# Designing a minibinder for a topoisomerase C-terminal repeat-containing protein

The binder covers two exposed strand edges and the neighboring loops of a topoisomerase C-terminal repeat-containing protein from Trichlorobacter lovleyi. This surface offers backbone hydrogen bonds among a mixture of nonpolar and charged side chains.

Target sequence: MSLKCPCCKEGQIEVREKNFFCENYVPEGGTEECNFILWRSDLEKFGRAKLTEEEAIKLIRGEQIELKGLKSKAGNKFDCRGELAEMVGLDEKKRWQVKFVFETERRVLGE

Starting binder sequence: GLPARAEIHILSPSGAYINVKMVMTKGGRVLGFLLEFSPDISDKEVDQILDTLYRLVARKIESPRERRRFRRMIEEAKRAIKRLLQ

The two are predicted to dock like this:
């Protein structure tokens, strides 16, 4: 059963003990190279158990998963949904990780 | 030329984020953006994330006039978000 990389759209996803990565993955590669790796421990700082293979497959296919029992930085428990996204840090570096999806997100429009 | 759409998801080290949906002309004029932000985001993180957005996008804006206009849009958005957080 093949699972195609969401980054390069061509590579197969390898399943390892600690992560899921594209066969074309290049660590610290340039913008032309595949940067897809998803760590099972992605949500550990929010107090959540490691991602299962089933959860990772859903995420990589573009589906949402339920995330229950997360802890905010203030220590409050919350639930949401998660989806896979390429995120950009304050250092402008890109990485794939789980993005939280809330039913009630506040918005600002700029024009 | 037709306007281009872009999505950018910017994350702070604490896990706070702003999701950006943007429309931009080929000449680098930003027509508008929609910002969706995490519930626990702080005023400081709003500034950090939107300054990062400015740096990422301003590189694609060739006109100094349009870069100044985009900076103003960013500063207005900072104020708007912070008002919603109060």
């Amino acid at each position: 059963m093949s699972l195609k990389c969401p980054c390069c759209k061509e590579g197969q996803i390898e399943v390892r003990e600690k992560n899921f990565f594209c066969e074309n993955y290049v660590p610290e590669g340039g913008t032309e190279e595949c940067n897809f790796i998803l760590w099972r421990s992605d949500l550990e700082k929010f107090g959540r158990a490691k991602l299962t293979e089933e959860e990772a497959i859903k995420l990589i296919r573009g589906e949402q998963i339920e995330l229950k029992g997360l802890k905010s930085k203030a220590g409050n428990k919350f639930d949401c949904r998660g989806e896979l996204a390429e995120m950009v840090g304050l250092d402008e570096k890109k990485r794939w990780q789980v993005k939280f999806v809330f039913e009630t997100e506040r918005r600002v429009l700029g024009e | 030329g037709l306007p281009a759409r872009a999505e950018i998801h910017i994350l702070s080290p604490s896990g706070a984020y702003i999701n950006v949906k943007m429309v931009m002309t080929k000449g680098g004029r930003v027509l508008g953006f929609l910002l969706e932000f995490s519930p626990d985001i702080s005023d400081k993180e709003v500034d950090q994330i939107l300054d990062t957005l400015y740096r990422l996008v301003a590189r694609k804006i060739e006109s100094p006039r349009e870069r100044r206009r985009f900076r103003r849009m960013i500063e207005e958005a900072k104020r708007a978000i912070k008002r919603l957080l109060q």

Binder strand 1 pairs with the backbone of target V88, and strand 3 with target R106, V108 and G110. Helix 1 lies over target L90 and E92, while helix 2 covers target V108 and E111. Residues belong to the binder unless marked as the target's. All complexes are computed models, and the binding outcomes are predictions drawn from them, not measurements. Each mutant is made from and compared with the running best, initially the starting design.

1. E45->D with M73->Q leaves predicted affinity about the same, and neither change is kept. The shorter D45 in helix 1 loses a salt bridge to target K73, while Q73 in helix 2 stays against target E111 and adds a hydrogen bond to its backbone. Either the salt bridge matters little or the gains offset it.

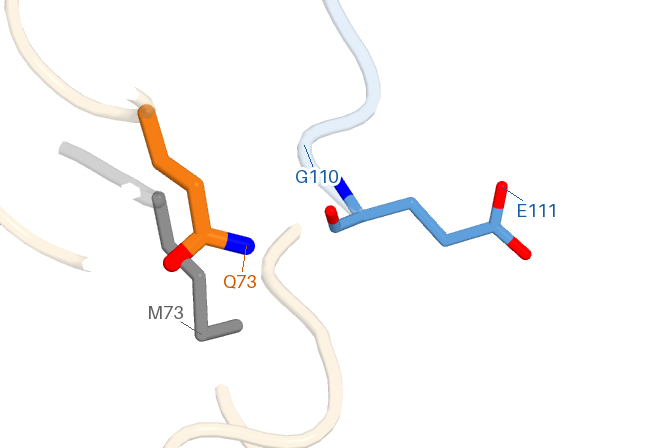
M73->Q near target G110 and E111, with the old side chain gray, the new one orange and target residues blue. In every panel, a dashed line is a polar contact in that particular model; the text counts only contacts that most of the models share.

2. G15->Y, Y17->F, E36->F and I49->E give a much poorer predicted binder. It cannot be placed reliably on the target, so only the old contacts offer clues. F17 lacks the hydroxyl that bonded to target E105, and F36 cannot form the salt bridge to target R107.

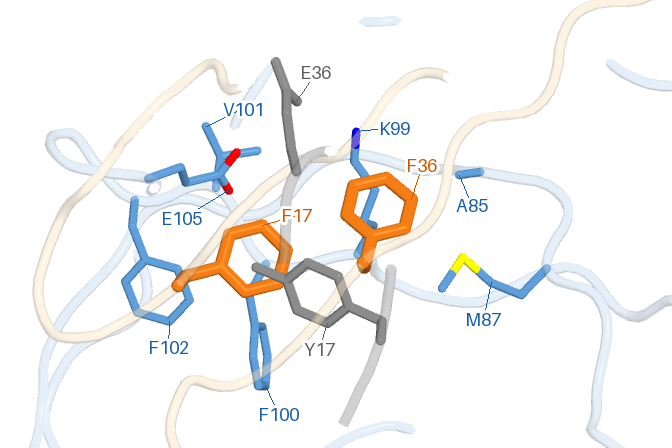
Y17->F and E36->F, overlaid on the earlier pose, near target F100, F102 and E105.

3. I10->P with R55->N is predicted to diminish binding greatly, leaving the docking uncertain. Proline lacks an amide hydrogen and may distort strand 1 between the residues that pair with target V88. In helix 1, neutral asparagine cannot replace the salt bridge from R55 to target E92.

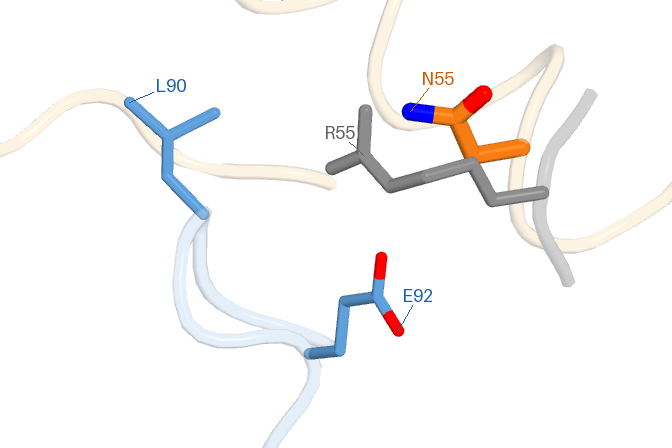
R55->N near target L90 and E92.

4. With I8->L, G15->A, Y17->F and F37->K, predicted affinity is far lower. F37 lay against target R106 and R107, but K37 makes no lasting contact, and strand 3 loses its backbone bonds to target R106, V108 and G110. This unpairing probably outweighs gains such as A15 meeting target F46.

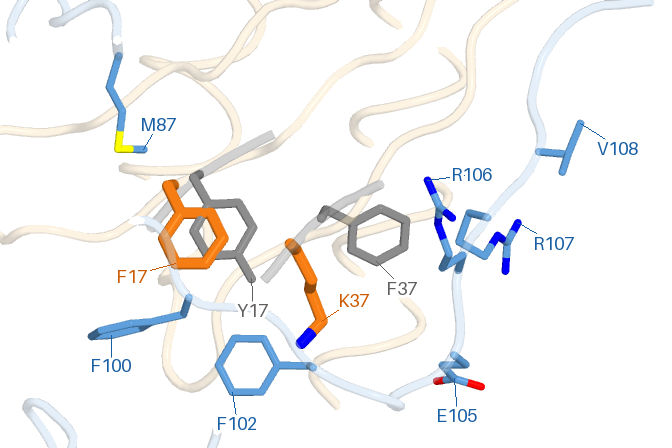
Y17->F and F37->K with target F100, F102, R106 and R107.

5. The mutant carrying I10->Y, F33->M, L34->I and R59->N is expected to be a much weaker binder. No dependable complex emerges. The changes alter strand 3 side chains that rested on target G110 and R107 and remove a charge paired with target E92, but their effects cannot be separated.

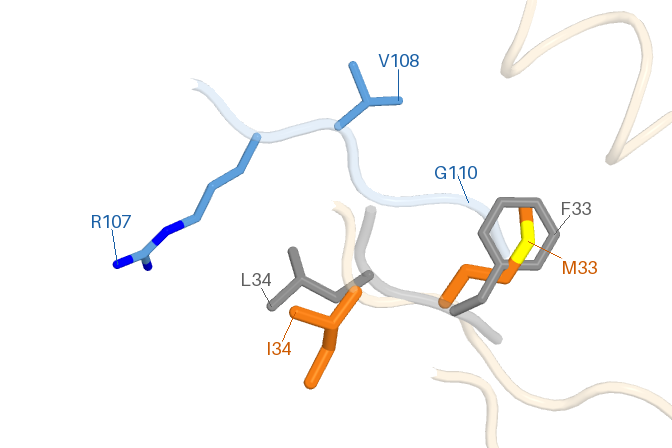
F33->M and L34->I, overlaid on the earlier pose, beside target R107, V108 and G110.

6. L35->I with L56->I is predicted to be damaging. Both positions keep their contacts, with target V108 and E92 respectively, yet backbone hydrogen bonds from F37 to target R106 and from P13 to target K45 disappear. Isoleucine branches nearer the backbone than leucine and may shift the fit.

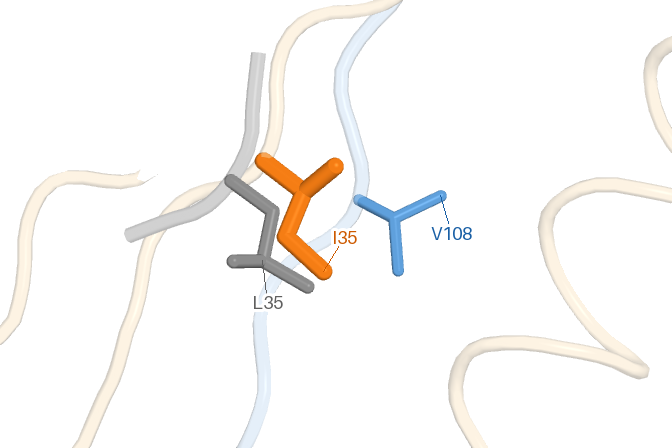
L35->I beside target V108.

7. P39->I and M73->E lower predicted affinity sharply, and the binder's position becomes unclear. P39 rested against target F102, and its rigid ring may have shaped the loop after strand 3. E73 brings a negative charge to a position that touched target E111, inviting repulsion.

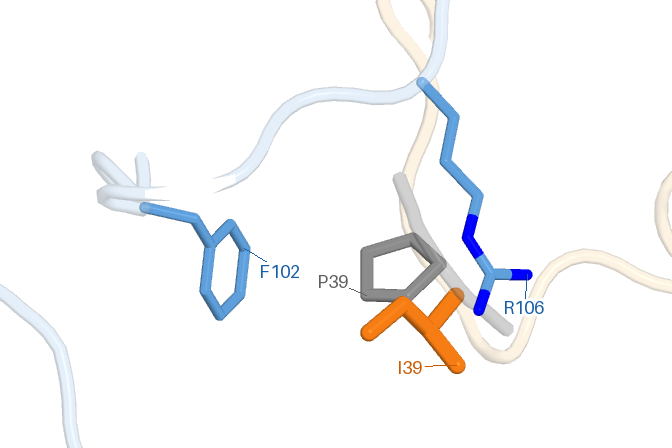
P39->I near target F102 and R106.

8. Y17->K, L35->F, L56->K and M73->I make a far poorer predicted binder. With no trustworthy placement, the cause remains open. Lysine replaces both a ring that contacted target F100 and F102 and a leucine in helix 1, which may cost nonpolar packing, while F35 may crowd its surroundings.

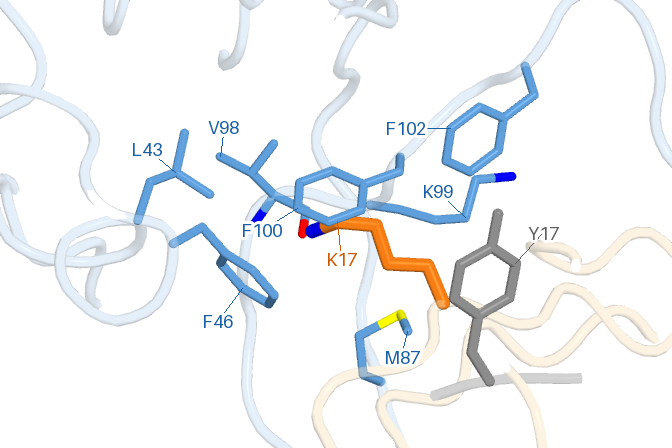
Y17->K, overlaid on the earlier pose, near target M87, K99, F100 and F102.

9. F33->L with A80->N is predicted to diminish binding. L33 keeps the backbone bond to target G110 but loses the packing the ring supplied, and polar N80 only grazes target V108. Poorer nonpolar cover of this target strand is a plausible cause, despite a new contact between L34 and target L109.

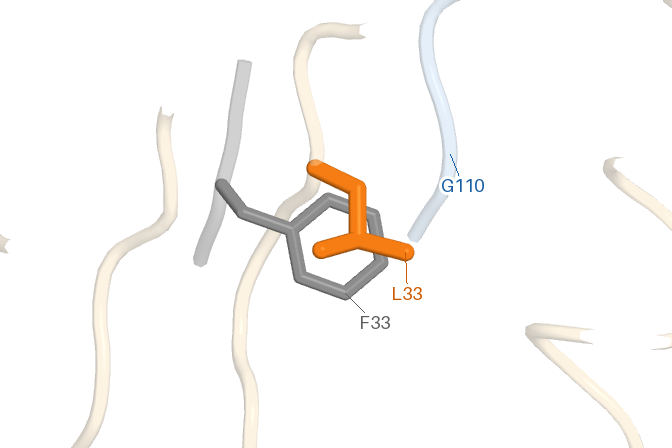
F33->L beside target G110.

10. S12->A with G32->R is predicted to boost binding, and this mutant becomes the running best. A12, like serine, hardly reaches target L90. R32 in strand 3 now lies against target E111, where a positive side chain suits the acidic neighbor. That contact may explain the gain, although neither change is tested alone.

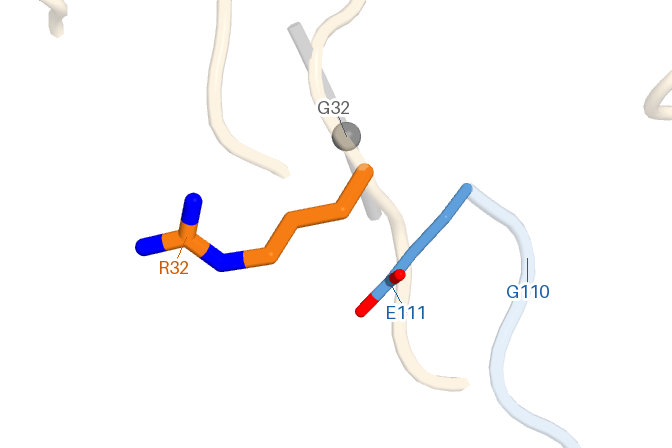
G32->R beside target G110 and E111.

11. Predicted affinity is lower with L35->N and L84->F. N35 adds a hydrogen bond to the backbone of target V108, but helix 2 loses both the backbone bond from position 84 to target R106 and the contact of A80 with target V108. The new bond apparently cannot repay a less well seated helix.

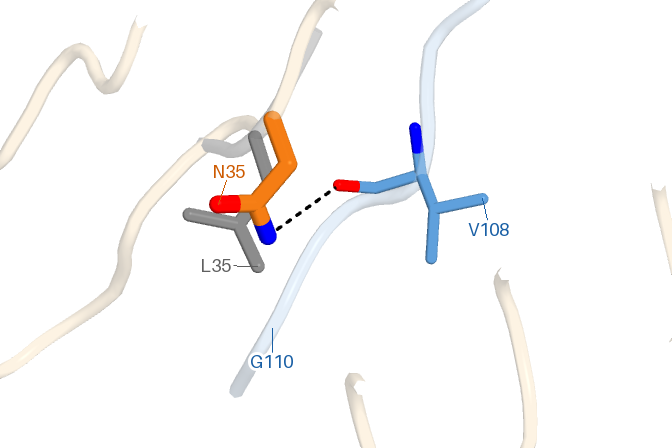
L35->N near target V108 and G110.

12. H9->I, L11->Q, Y17->T and S42->T give a much better predicted binder, and all four are carried into the running best. I9 and Q11 preserve the pairing with target V88 and the contact with target M87. The smaller T17 leaves target F100, F102 and E105 to rest against target K99, while T42 has no steady partner. Isoleucine and threonine favor strands, and I9 may better suit target M87 and the nonpolar stem of target K99, but the contacts alone do not explain so large a gain.

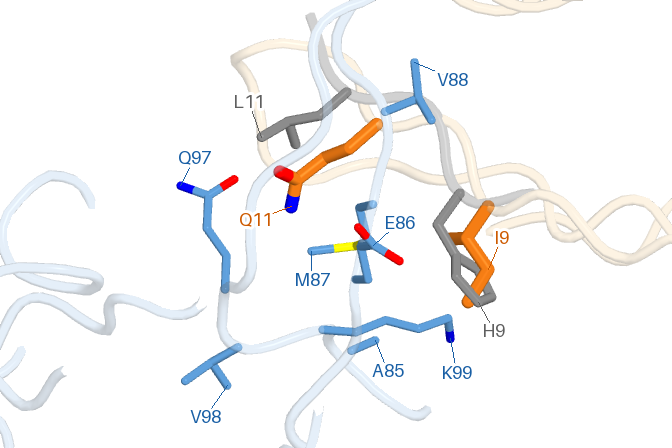
H9->I and L11->Q with target M87, V88 and K99.

13. I8->H, L34->V, P39->D and R55->I are predicted to be severely damaging. The model finds no reliable arrangement. I55 cannot keep the salt bridge to target E92, and D39 puts a charge where proline met target F102. Earlier mutants altering these positions also fare badly, though always alongside other changes.

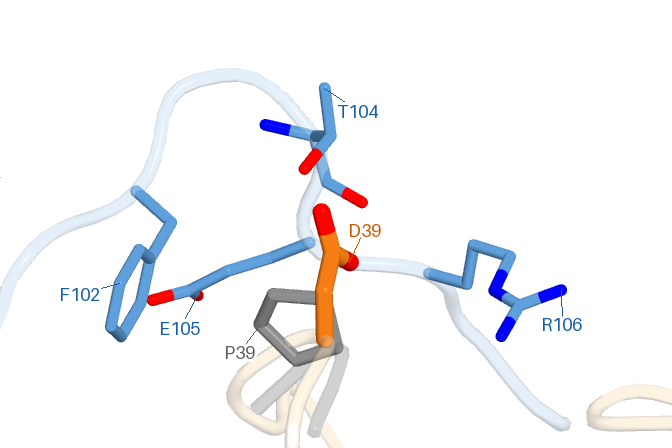
P39->D, overlaid on the earlier pose, near target F102, E105 and R106.

14. T17->R, R32->K, R59->W and L84->Y are expected to make a weaker binder. R17 gains a hydrogen bond to the backbone of target F100 but brings its charge close to target K99, which I9 no longer contacts. W59 gives up a salt bridge to target E92, whereas K32 still meets target E111. Poorer charge matching may be responsible.

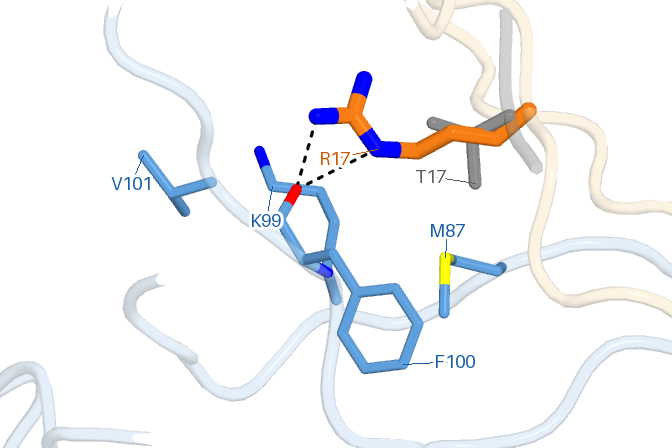
T17->R near target M87, K99 and F100.

15. R32->I with Q48->R lowers predicted affinity. R48 maintains the contact with target L90, but I32 only brushes target E111. F33 and M73 also lose their packing against target G110 and E111, and T17 leaves target K99. The pattern suggests that R32 helps hold the target's C-terminal end.

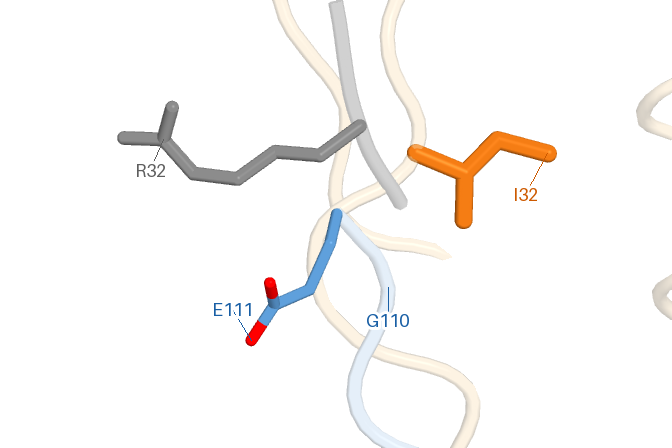
R32->I beside target G110 and E111.

16. L35->M with A80->V is predicted to be tolerated, with little difference in binding, so the running best stands. M35 retains the backbone bond to target V108, and V80 still rests on that residue. This site seems to accept some modest nonpolar replacements.

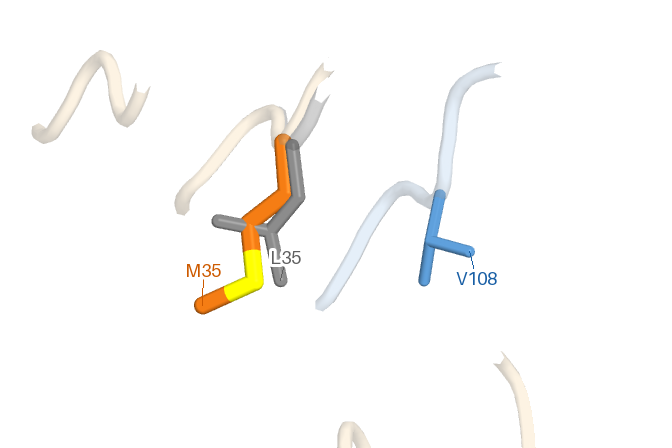
L35->M beside target V108.

The best design overall is mutant 12, which is expected to be a much stronger binder than the start and has a confidently modeled interface. It carries H9->I, L11->Q, S12->A, Y17->T, G32->R and S42->T.

Final binder sequence: GLPARAEIIIQAPSGATINVKMVMTKGGRVLRFLLEFSPDITDKEVDQILDTLYRLVARKIESPRERRRFRRMIEEAKRAIKRLLQ

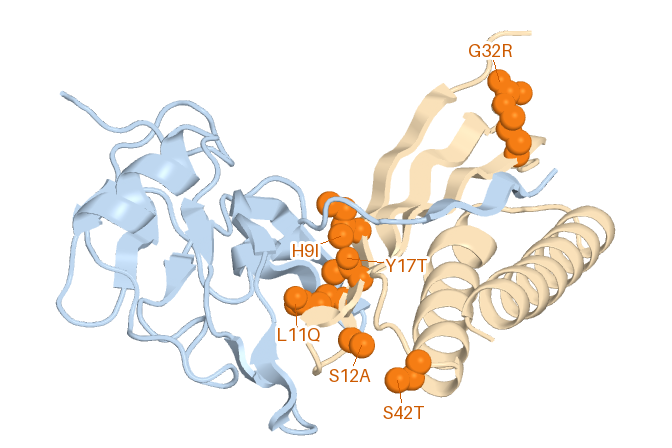
The final complex, with the target pale blue, the binder pale orange and side chains that differ from the start as orange spheres.

The predictions favor a binder that pairs with both target strand edges, through positions 9 and 11 at target V88 and positions 33, 35 and 37 at target G110, V108 and R106. At the first edge, they favor the combination of nonpolar I9, Q11 and a small, neutral T17 by target M87 and K99. At the second, they favor aromatic rings at 33 and 37, leucine or methionine at 35, a small nonpolar residue at 80, and proline at 39 against target F102.

Around this core, the favored charges complement the target: arginine at 32 by target E111, arginines at 55 and 59 by target E92, and glutamate at 36 by target R107. The predictions disfavor proline within strand 1, polar residues at 35, 37 or 80, a positive charge at 17 and a negative one at 73. Because every mutant combines changes, each of these preferences remains an inference.